The target is a PadR-family transcriptional regulator from Bacillota, possibly just one domain of the protein. The site is a largely hydrophobic surface formed by several helices, the N-terminal segment and an internal loop.

Target sequence: MPKKSIYFKFDMLILSLLKQRDCCGYEITNSIKELSDGVIDIKEGSLYPSLYKMVDKGYISSKDEYVNRKLRVYYHIEDAGKEYLEQLIKEYLL

The binder is a 76-residue minibinder that meets this site mainly through its first and third helices.

Starting sequence: MKNWTKKDLEEFLTEQYKMIQALNVGASSEKDLKKIEKRIRKELATGTRDELLAQAEELNAFGRRVFFKALGLEPQ

Modelled complex:
Amino acid sequence: MPKKSIYFKFDMLILSLLKQRDCCGYEITNSIKELSDGVIDIKEGSLYPSLYKMVDKGYISSKDEYVNRKLRVYYHIEDAGKEYLEQLIKEYLL
Amino acid sequence: MKNWTKKDLEEFLTEQYKMIQALNVGASSEKDLKKIEKRIRKELATGTRDELLAQAEELNAFGRRVFFKALGLEPQ
Repeated sequence: MPKKSIYFKFDMLILSLLKQRDCCGYEITNSIKELSDGVIDIKEGSLYPSLYKMVDKGYISSKDEYVNRKLRVYYHIEDAGKEYLEQLIKEYLL
Repeated sequence: MKNWTKKDLEEFLTEQYKMIQALNVGASSEKDLKKIEKRIRKELATGTRDELLAQAEELNAFGRRVFFKALGLEPQ
């Protein structure tokens, strides 16, 4: 009987990207679309609830920055988020 | 997956396809998610166990490839 731990998880994907570098929401959605060859083309309404929930849990933090004269919210993975990601990776690869 | 029943394969595929489709259309309400799920289950019901196994293996390989790329690793 399959365990749900082998299911591909959206949070795991977001945290994996943020582990490499801080990203704004657009960079997250664009990166996922590119990495999935367009198969995963996330609408903004799907992304931000996940980000907000992880900020609330302390897994990531947000910071306002100016990039090319635009105000953008950048997300940063925190130590608690790295620990959560490590657990998700372990469960996914088993 | 080799030892998975057709029912196990249907459940795996349904949950994975539902997540991806919901993300792509921006669906979040329980009603919209149930509608997506019903469509997927109807399509999967026509497949044989061996056809669903092939779909599940392909989807799993796809997911691992995307995940390893997101980590900065070289997937196969």

All structures and outcomes here are computational predictions, and none has been tested by experiment. Each step makes one or more substitutions in the current lead, the best binder so far, and is compared with it.

## Step 1: N24A

Binder N24, in helix 1, hydrogen-bonds to the backbone of target V39 and D41 and rests against D41. Alanine here is predicted to diminish binding sharply, so the substitution is dropped. No reliable bound arrangement emerges, which suggests that the asparagine amide helps hold the binder against the target's internal loop.

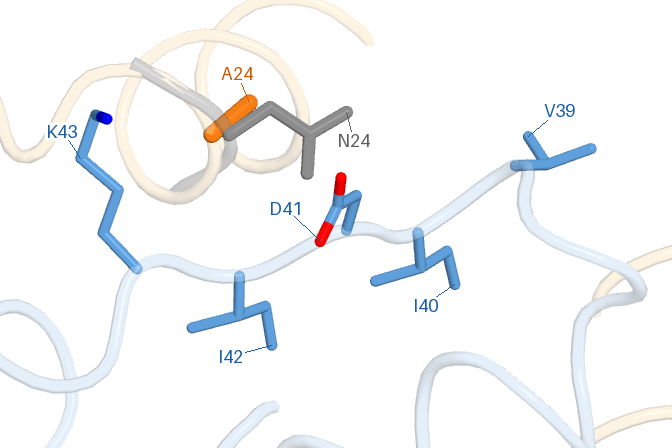
N24A beside target V39 through K43, with the old side chain in gray, the new one in orange and target residues in blue. Each close-up shows one of several predicted models, with close polar atoms joined by dashes; the discussion ignores those that don't recur across predictions.

## Step 2: A22S

Serine replaces binder A22, a helix 1 residue that only grazes target S46. Predicted binding is essentially unchanged, and alanine stays. Serine makes the same marginal contact, and its hydroxyl apparently finds no useful partner.

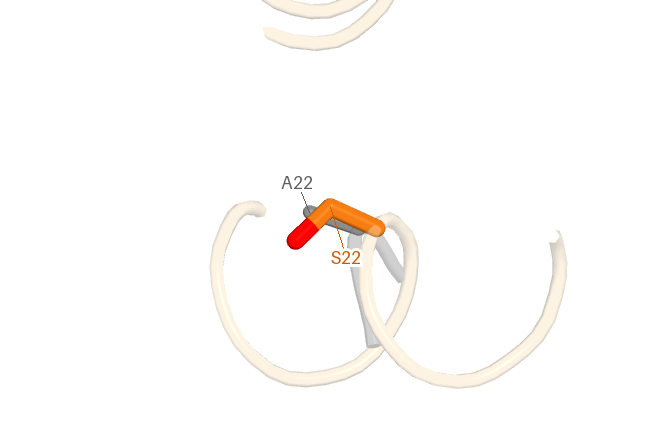
A22S, with no target residue near enough to be drawn.

## Step 3: M19F

Binder M19 lies against target F8 from helix 1. Changing it to phenylalanine is predicted to diminish binding, and methionine is kept. The ring reaches both target F8 and F10, and other contacts form nearby, but binder W4, E15 and A70 lose their contacts with target I6, Y7 and L17, respectively. A rigid ring may force adjustments that flexible methionine avoids.

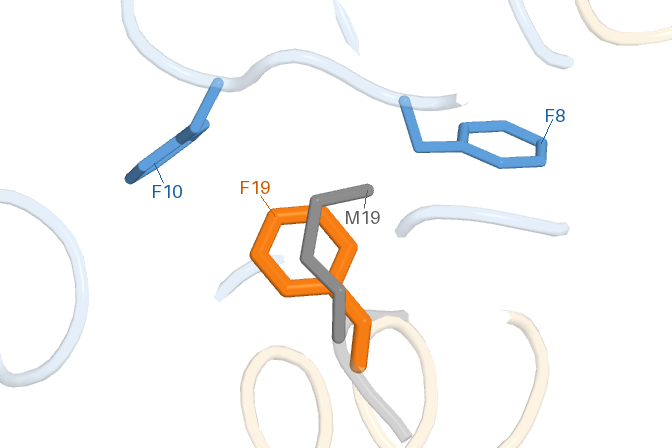
M19F with target F8 and F10.

## Step 4: W4F

W4, in the binder's N-terminal loop, touches target P2 and I6. With phenylalanine in its place, binding is predicted to diminish, so the current lead stands. The smaller ring keeps only P2, and binder F12 also loses target I6. The breadth of tryptophan probably helps seat the target's N-terminal segment along helix 1.

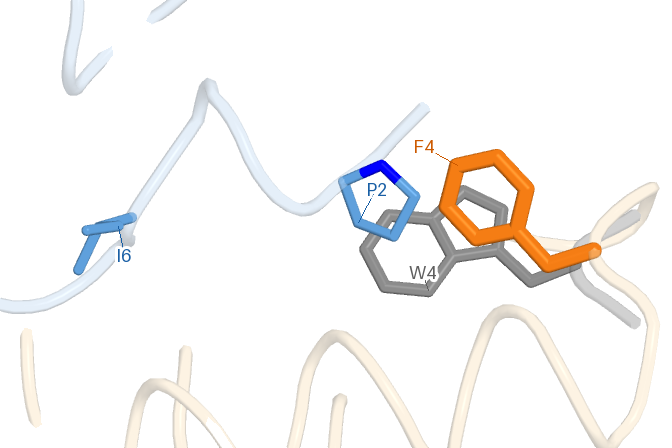
W4F with target P2 and I6.

## Step 5: N24Y

Tyrosine replaces binder N24, the hydrogen-bond partner of the target backbone at V39 and D41. The substitution is predicted to diminish binding greatly and is discarded. As with alanine, the binder cannot be placed with confidence. A large aromatic side chain may fit poorly where a compact amide meets the loop.

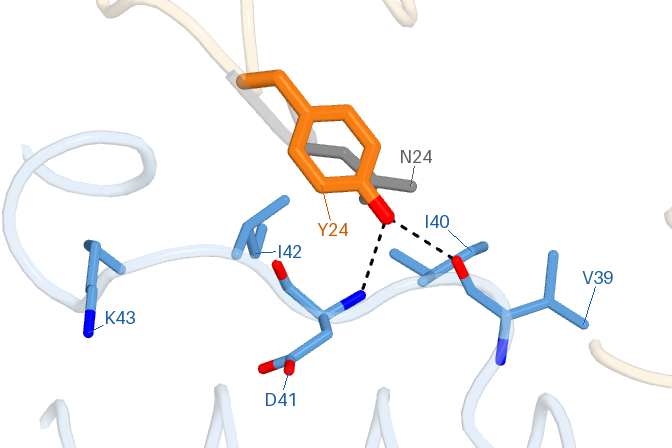
N24Y beside target V39 through K43.

## Step 6: E11D and A70F

Binder E11, in helix 1, brushes target Y7, while A70, in helix 3, touches target L17 and hydrogen-bonds through its backbone to Q20. Together, E11D and A70F are predicted to diminish binding, and neither is kept.

F70 retains that bond and spreads over target L13, S16, L17, I32 and L35. However, D11 has no stable contact, binder F12 and E15 leave target Y7, and binder Q16 loses its hydrogen bond to target F8. The losses along helix 1 may outweigh the added burial, though either substitution could cause them.

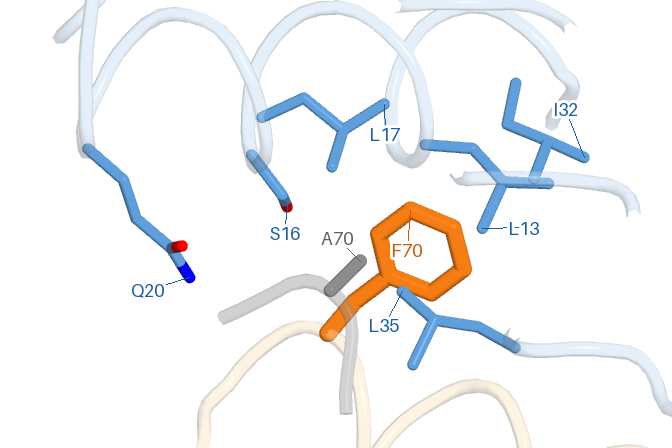
A70F among target L13, S16, L17, Q20, I32 and L35.

## Step 7: W4M, D8E and L23M

Binder W4 touches target P2 and I6, and binder D8 also touches P2. L23, in helix 1, rests on target F10 while its backbone hydrogen-bonds to target K43 and S46. The three substitutions are predicted to diminish binding and are set aside.

M23 preserves the leucine's interactions and adds packing against target I42 and S46, but neither M4 nor E8 holds a steady contact. Losing the tryptophan is a plausible cause, in line with step 4, although it is not isolated here.

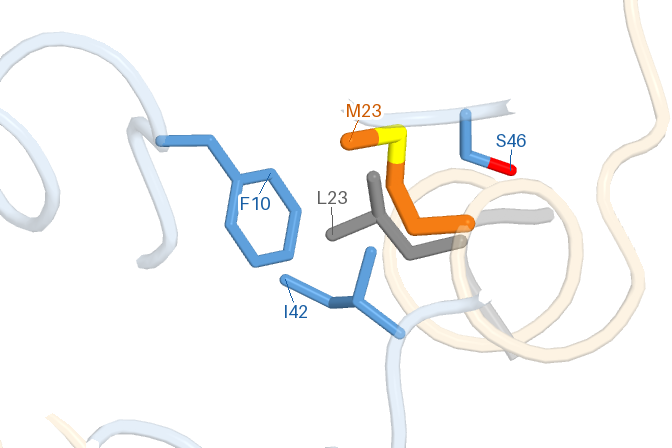
L23M with target F10, I42 and S46.

## Step 8: N60V

Binder N60, in helix 3, just reaches target Y92. Valine is predicted to leave binding about the same and is not adopted. It skims target I6 and Y92, probably burying too little surface for its hydrophobicity to matter.

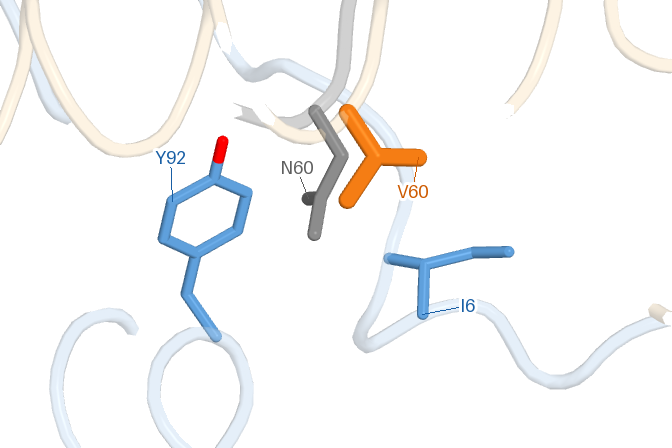
N60V with target I6 and Y92.

## Step 9: F12Y and G63L

Binder F12, in helix 1, sits against target I6 and Y7, while G63, in helix 3, scarcely meets target F8 and Y92. This pair of substitutions is predicted to boost binding, and both enter the current lead.

Y12 keeps the same partners, and L63 now presses on target F8. Binder F62 loses target I40, and binder R64 loses a backbone hydrogen bond to target Y92. Filling the space beside the F8 ring with leucine could explain the gain, but the tyrosine's share cannot be separated.

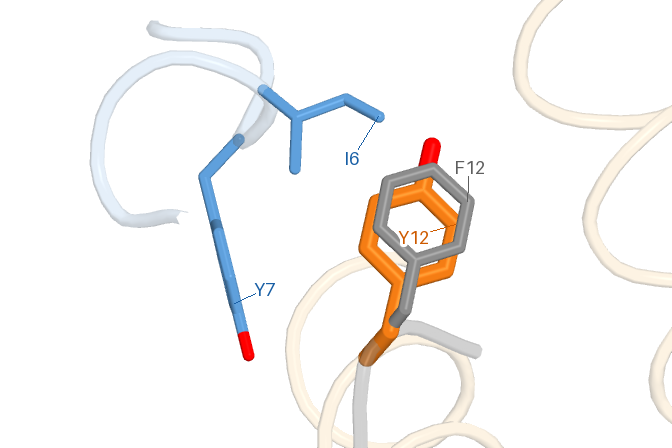
F12Y with target I6 and Y7.

## Step 10: L23I, F67V and A70L

Binder L23 contacts target F10, K43 and S46. In helix 3, F67 lies against target F8, M12, I89 and Y92, and A70 meets target L17 and Q20. Substituting all three is predicted to diminish binding, leaving the current lead in place.

I23 gains packing on target I42 and S46 but loses the hydrogen bond to S46. V67 no longer reaches target I89, and L70 adds target L13 and L35 as binder V66 loses L35. These mixed changes point to no single cause.

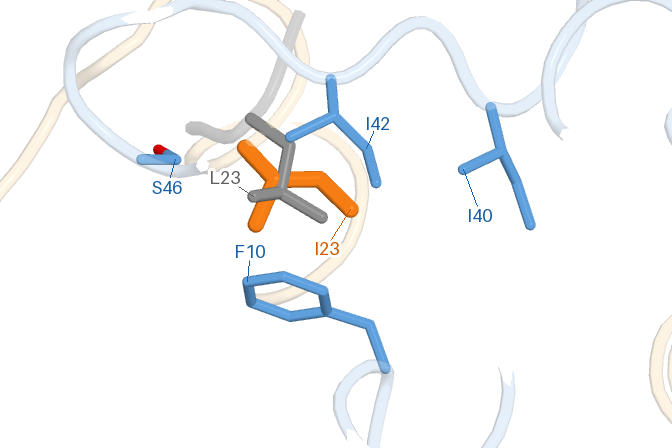
L23I with target F10, I40, I42 and S46.

## Step 11: F62I

From helix 3, binder F62 leans on target S36 and V39. Isoleucine is predicted to diminish binding, so phenylalanine remains. I62 makes no lasting target contact, probably because the shorter, branched side chain cannot span the gap that the ring does.

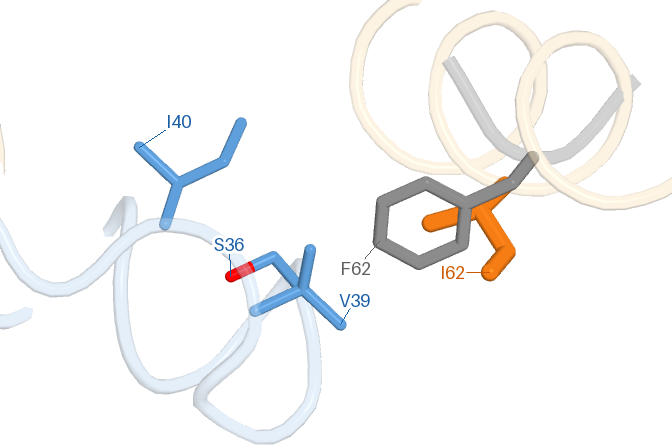
F62I with target S36, V39 and I40.

## Step 12: A22Q and N24Y

In the current lead, the backbone of A22 hydrogen-bonds to target S46, and N24 still bonds to target V39 and D41. Binding is predicted to diminish steeply with the two substitutions, and both are dropped.

Q22 has no stable contact. Y24 does hydrogen-bond to the V39 and D41 backbone and touches target D41 and I42, but binder L23 loses its backbone bond to target K43. Tyrosine may satisfy the loop only by disturbing its neighbors. That fits step 5, though A22Q could contribute.

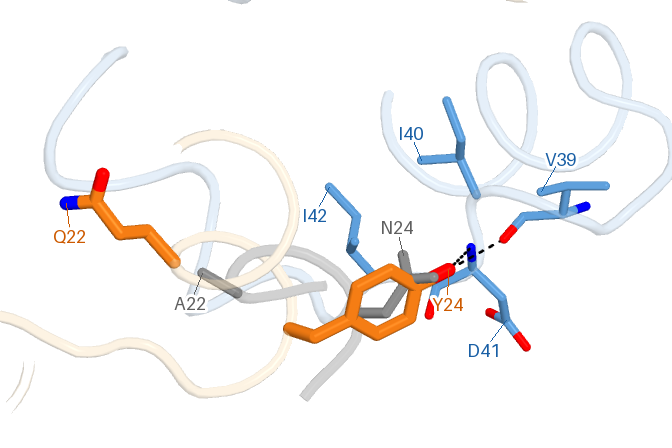
N24Y and A22Q with target V39, I40, D41 and I42.

## Step 13: V25T

Binder V25, in helix 1, makes only glancing contact with target K43. Threonine is predicted to boost binding and is carried forward. It touches K43 just as lightly, so the contacts do not explain the gain. A polar group on a side chain of similar shape may simply suit the edge of the interface.

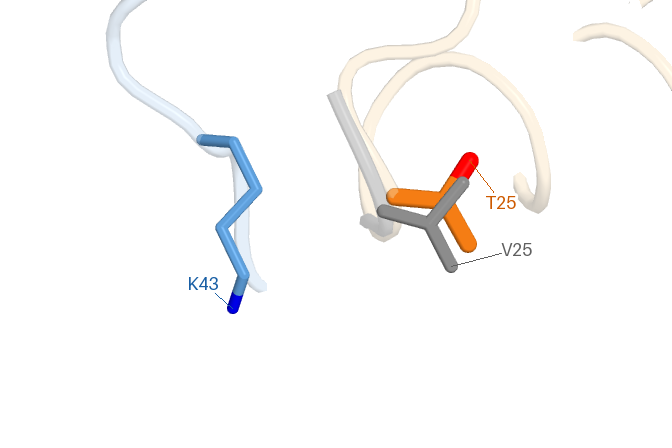
V25T with target K43.

## Step 14: D8E

Binder D8, early in helix 1, now only brushes target M1. Lengthening it to glutamate has no appreciable effect on predicted binding, and aspartate is retained. E8 reaches target P2 with the same charge, but this peripheral contact seems to add little.

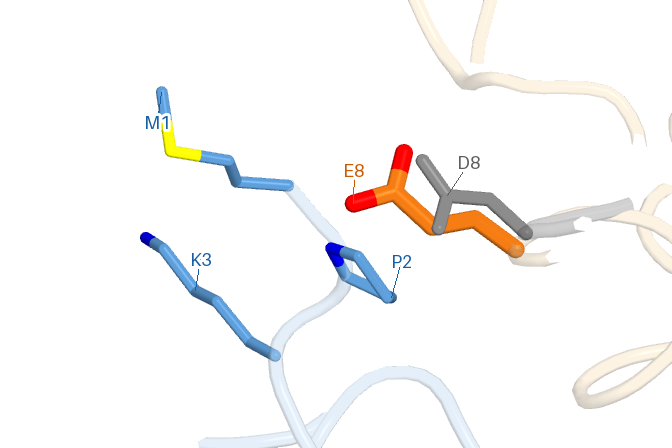
D8E with target M1, P2 and K3.

## Step 15: N24V

Binder N24 hydrogen-bonds to the backbone of target V39 and D41 and here rests against I40 and D41. A valine substitution is predicted to diminish binding and is not kept. V24 only skims the loop, and binder A22 loses its bond to target S46. Valine's side chain cannot hydrogen-bond, and the variants together suggest that this position needs both the polarity and the compact shape of asparagine.

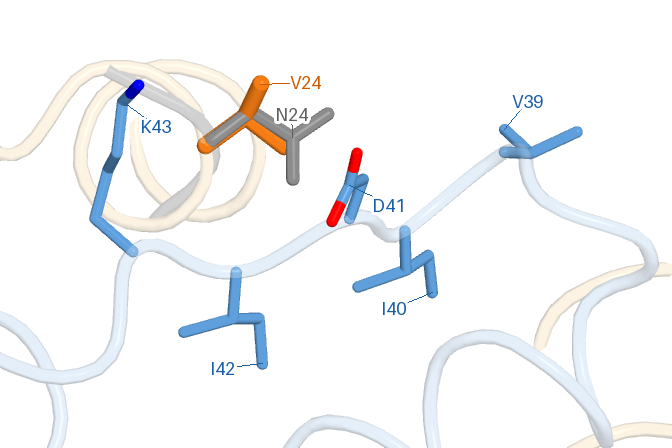
N24V beside target V39 through K43.

## Step 16: F62Y and L73I

Binder F62 touches target S36 and V39, whereas L73, in the binder's C-terminal loop, has no steady partner. The two substitutions are predicted to diminish binding, so the current lead is unchanged.

Y62 keeps both contacts and adds a hydrogen bond to the S36 backbone, while I73 remains unengaged. The contacts do not account for the decline. Stripping water from the hydroxyl may cost more than its bond returns, or L73I may affect the binder itself.

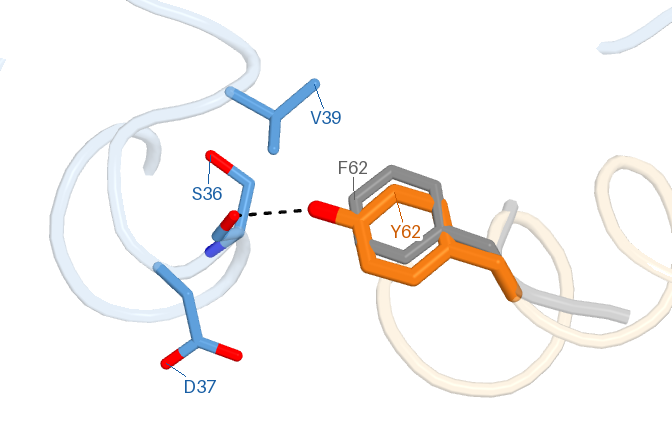
F62Y with target S36, D37 and V39.

## Step 17: A61R, R64K and F67G

All three positions lie in binder helix 3. A61 has no stable target contact, R64 touches target Y92, and F67 lies against target F8, M12, I89 and Y92. The combination is predicted to boost binding and becomes the current lead.

R61 stays unengaged, K64 touches target Y92 and L93, and G67 only grazes target M12, L13 and L93. Binder A70 also loses target L17. The contacts offer little explanation for a gain after so much packing is removed. The ring may have been crowded, or the other substitutions may compensate for its loss.

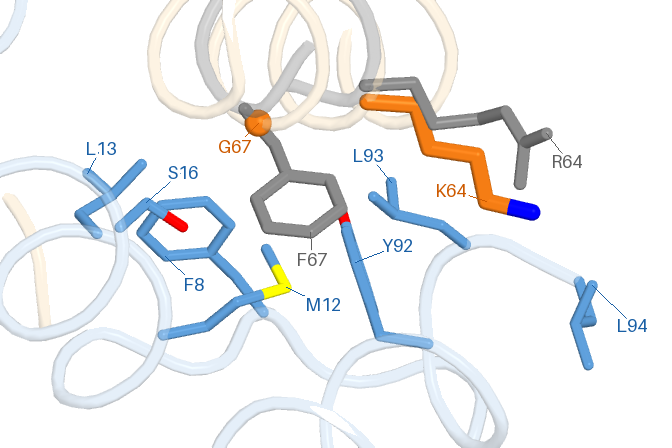
F67G and R64K with target F8, M12, L13, S16, Y92, L93 and L94.

## Step 18: L23E, K64A and A70G

Binder L23 rests on target F10 and makes backbone hydrogen bonds to K43 and S46. Binder K64 touches target Y92 and L93, and the backbone of binder A70 bonds to target Q20. Replacing all three is predicted to diminish binding severely, and none of the substitutions is kept.

The binder shifts on the target. E23 touches F10 and bonds to its backbone, but the K43 and S46 bonds disappear, and neither A64 nor G70 holds a contact. Placing a charge beside a hydrophobic ring while trimming helix 3 probably unsettles both parts of the interface.

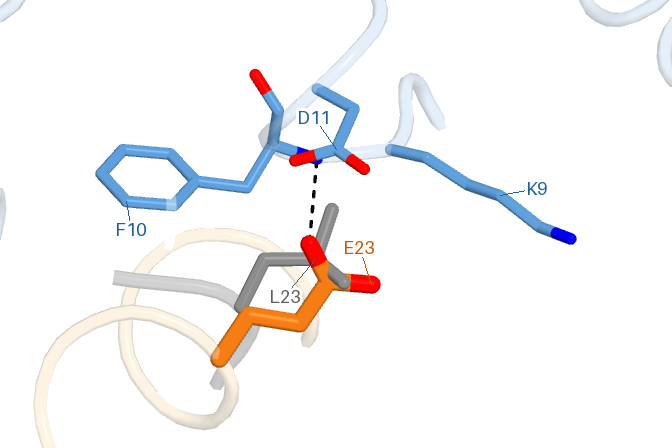
L23E with target K9, F10 and D11, with the old binder laid onto the new pose.

## The resulting design

The best design is the current lead from step 17, which carries F12Y, V25T, A61R, G63L, R64K and F67G. Together these are predicted to boost binding greatly over the start, and the interface is modelled with confidence.

Final sequence: MKNWTKKDLEEYLTEQYKMIQALNTGASSEKDLKKIEKRIRKELATGTRDELLAQAEELNRFLKRVGFKALGLEPQ

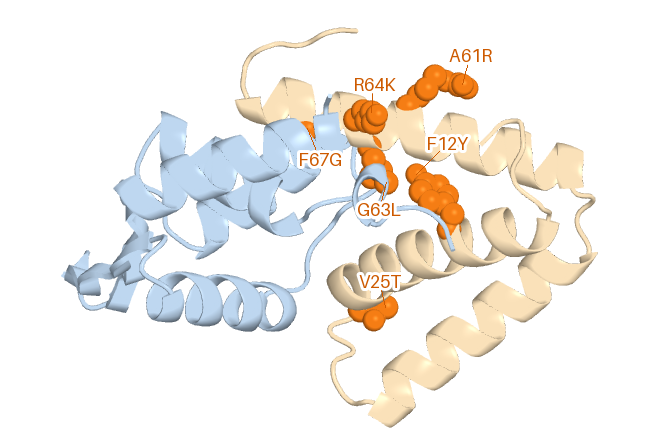
The whole final complex, with the target in pale blue, the binder in pale orange and side chains that differ from the start as orange spheres.

## What the target wants

The predictions most clearly favor asparagine at binder position 24, bonded to the target backbone at V39 and D41. Beside it, binder L23 covers target F10 and makes backbone bonds to K43 and S46. Leucine remains the preferred choice there, although its replacements appear only in combinations. Along the target's N-terminal segment, the favored binder has tryptophan at 4, an aromatic ring at 12, Q16 bonded to the target F8 backbone, and flexible methionine at 19.

On helix 3, the predictions favor phenylalanine at 62 against target S36 and V39, and leucine at 63, introduced together with Y12, against target F8. Binder K64, V66, F68, K69 and L71 supply further packing on the target's helices. Position 67 can do without a ring, at least alongside R61 and K64, and threonine is preferred to valine at 25.

The predictions argue against alanine, valine or tyrosine at 24, a smaller side chain at 4, phenylalanine at 19 and isoleucine at 62. Every combination that replaces binder A70 also fares worse. Extra contacts at one position are a poor guide to predicted binding, especially when the hold on the target's N-terminal segment or internal loop slips in exchange.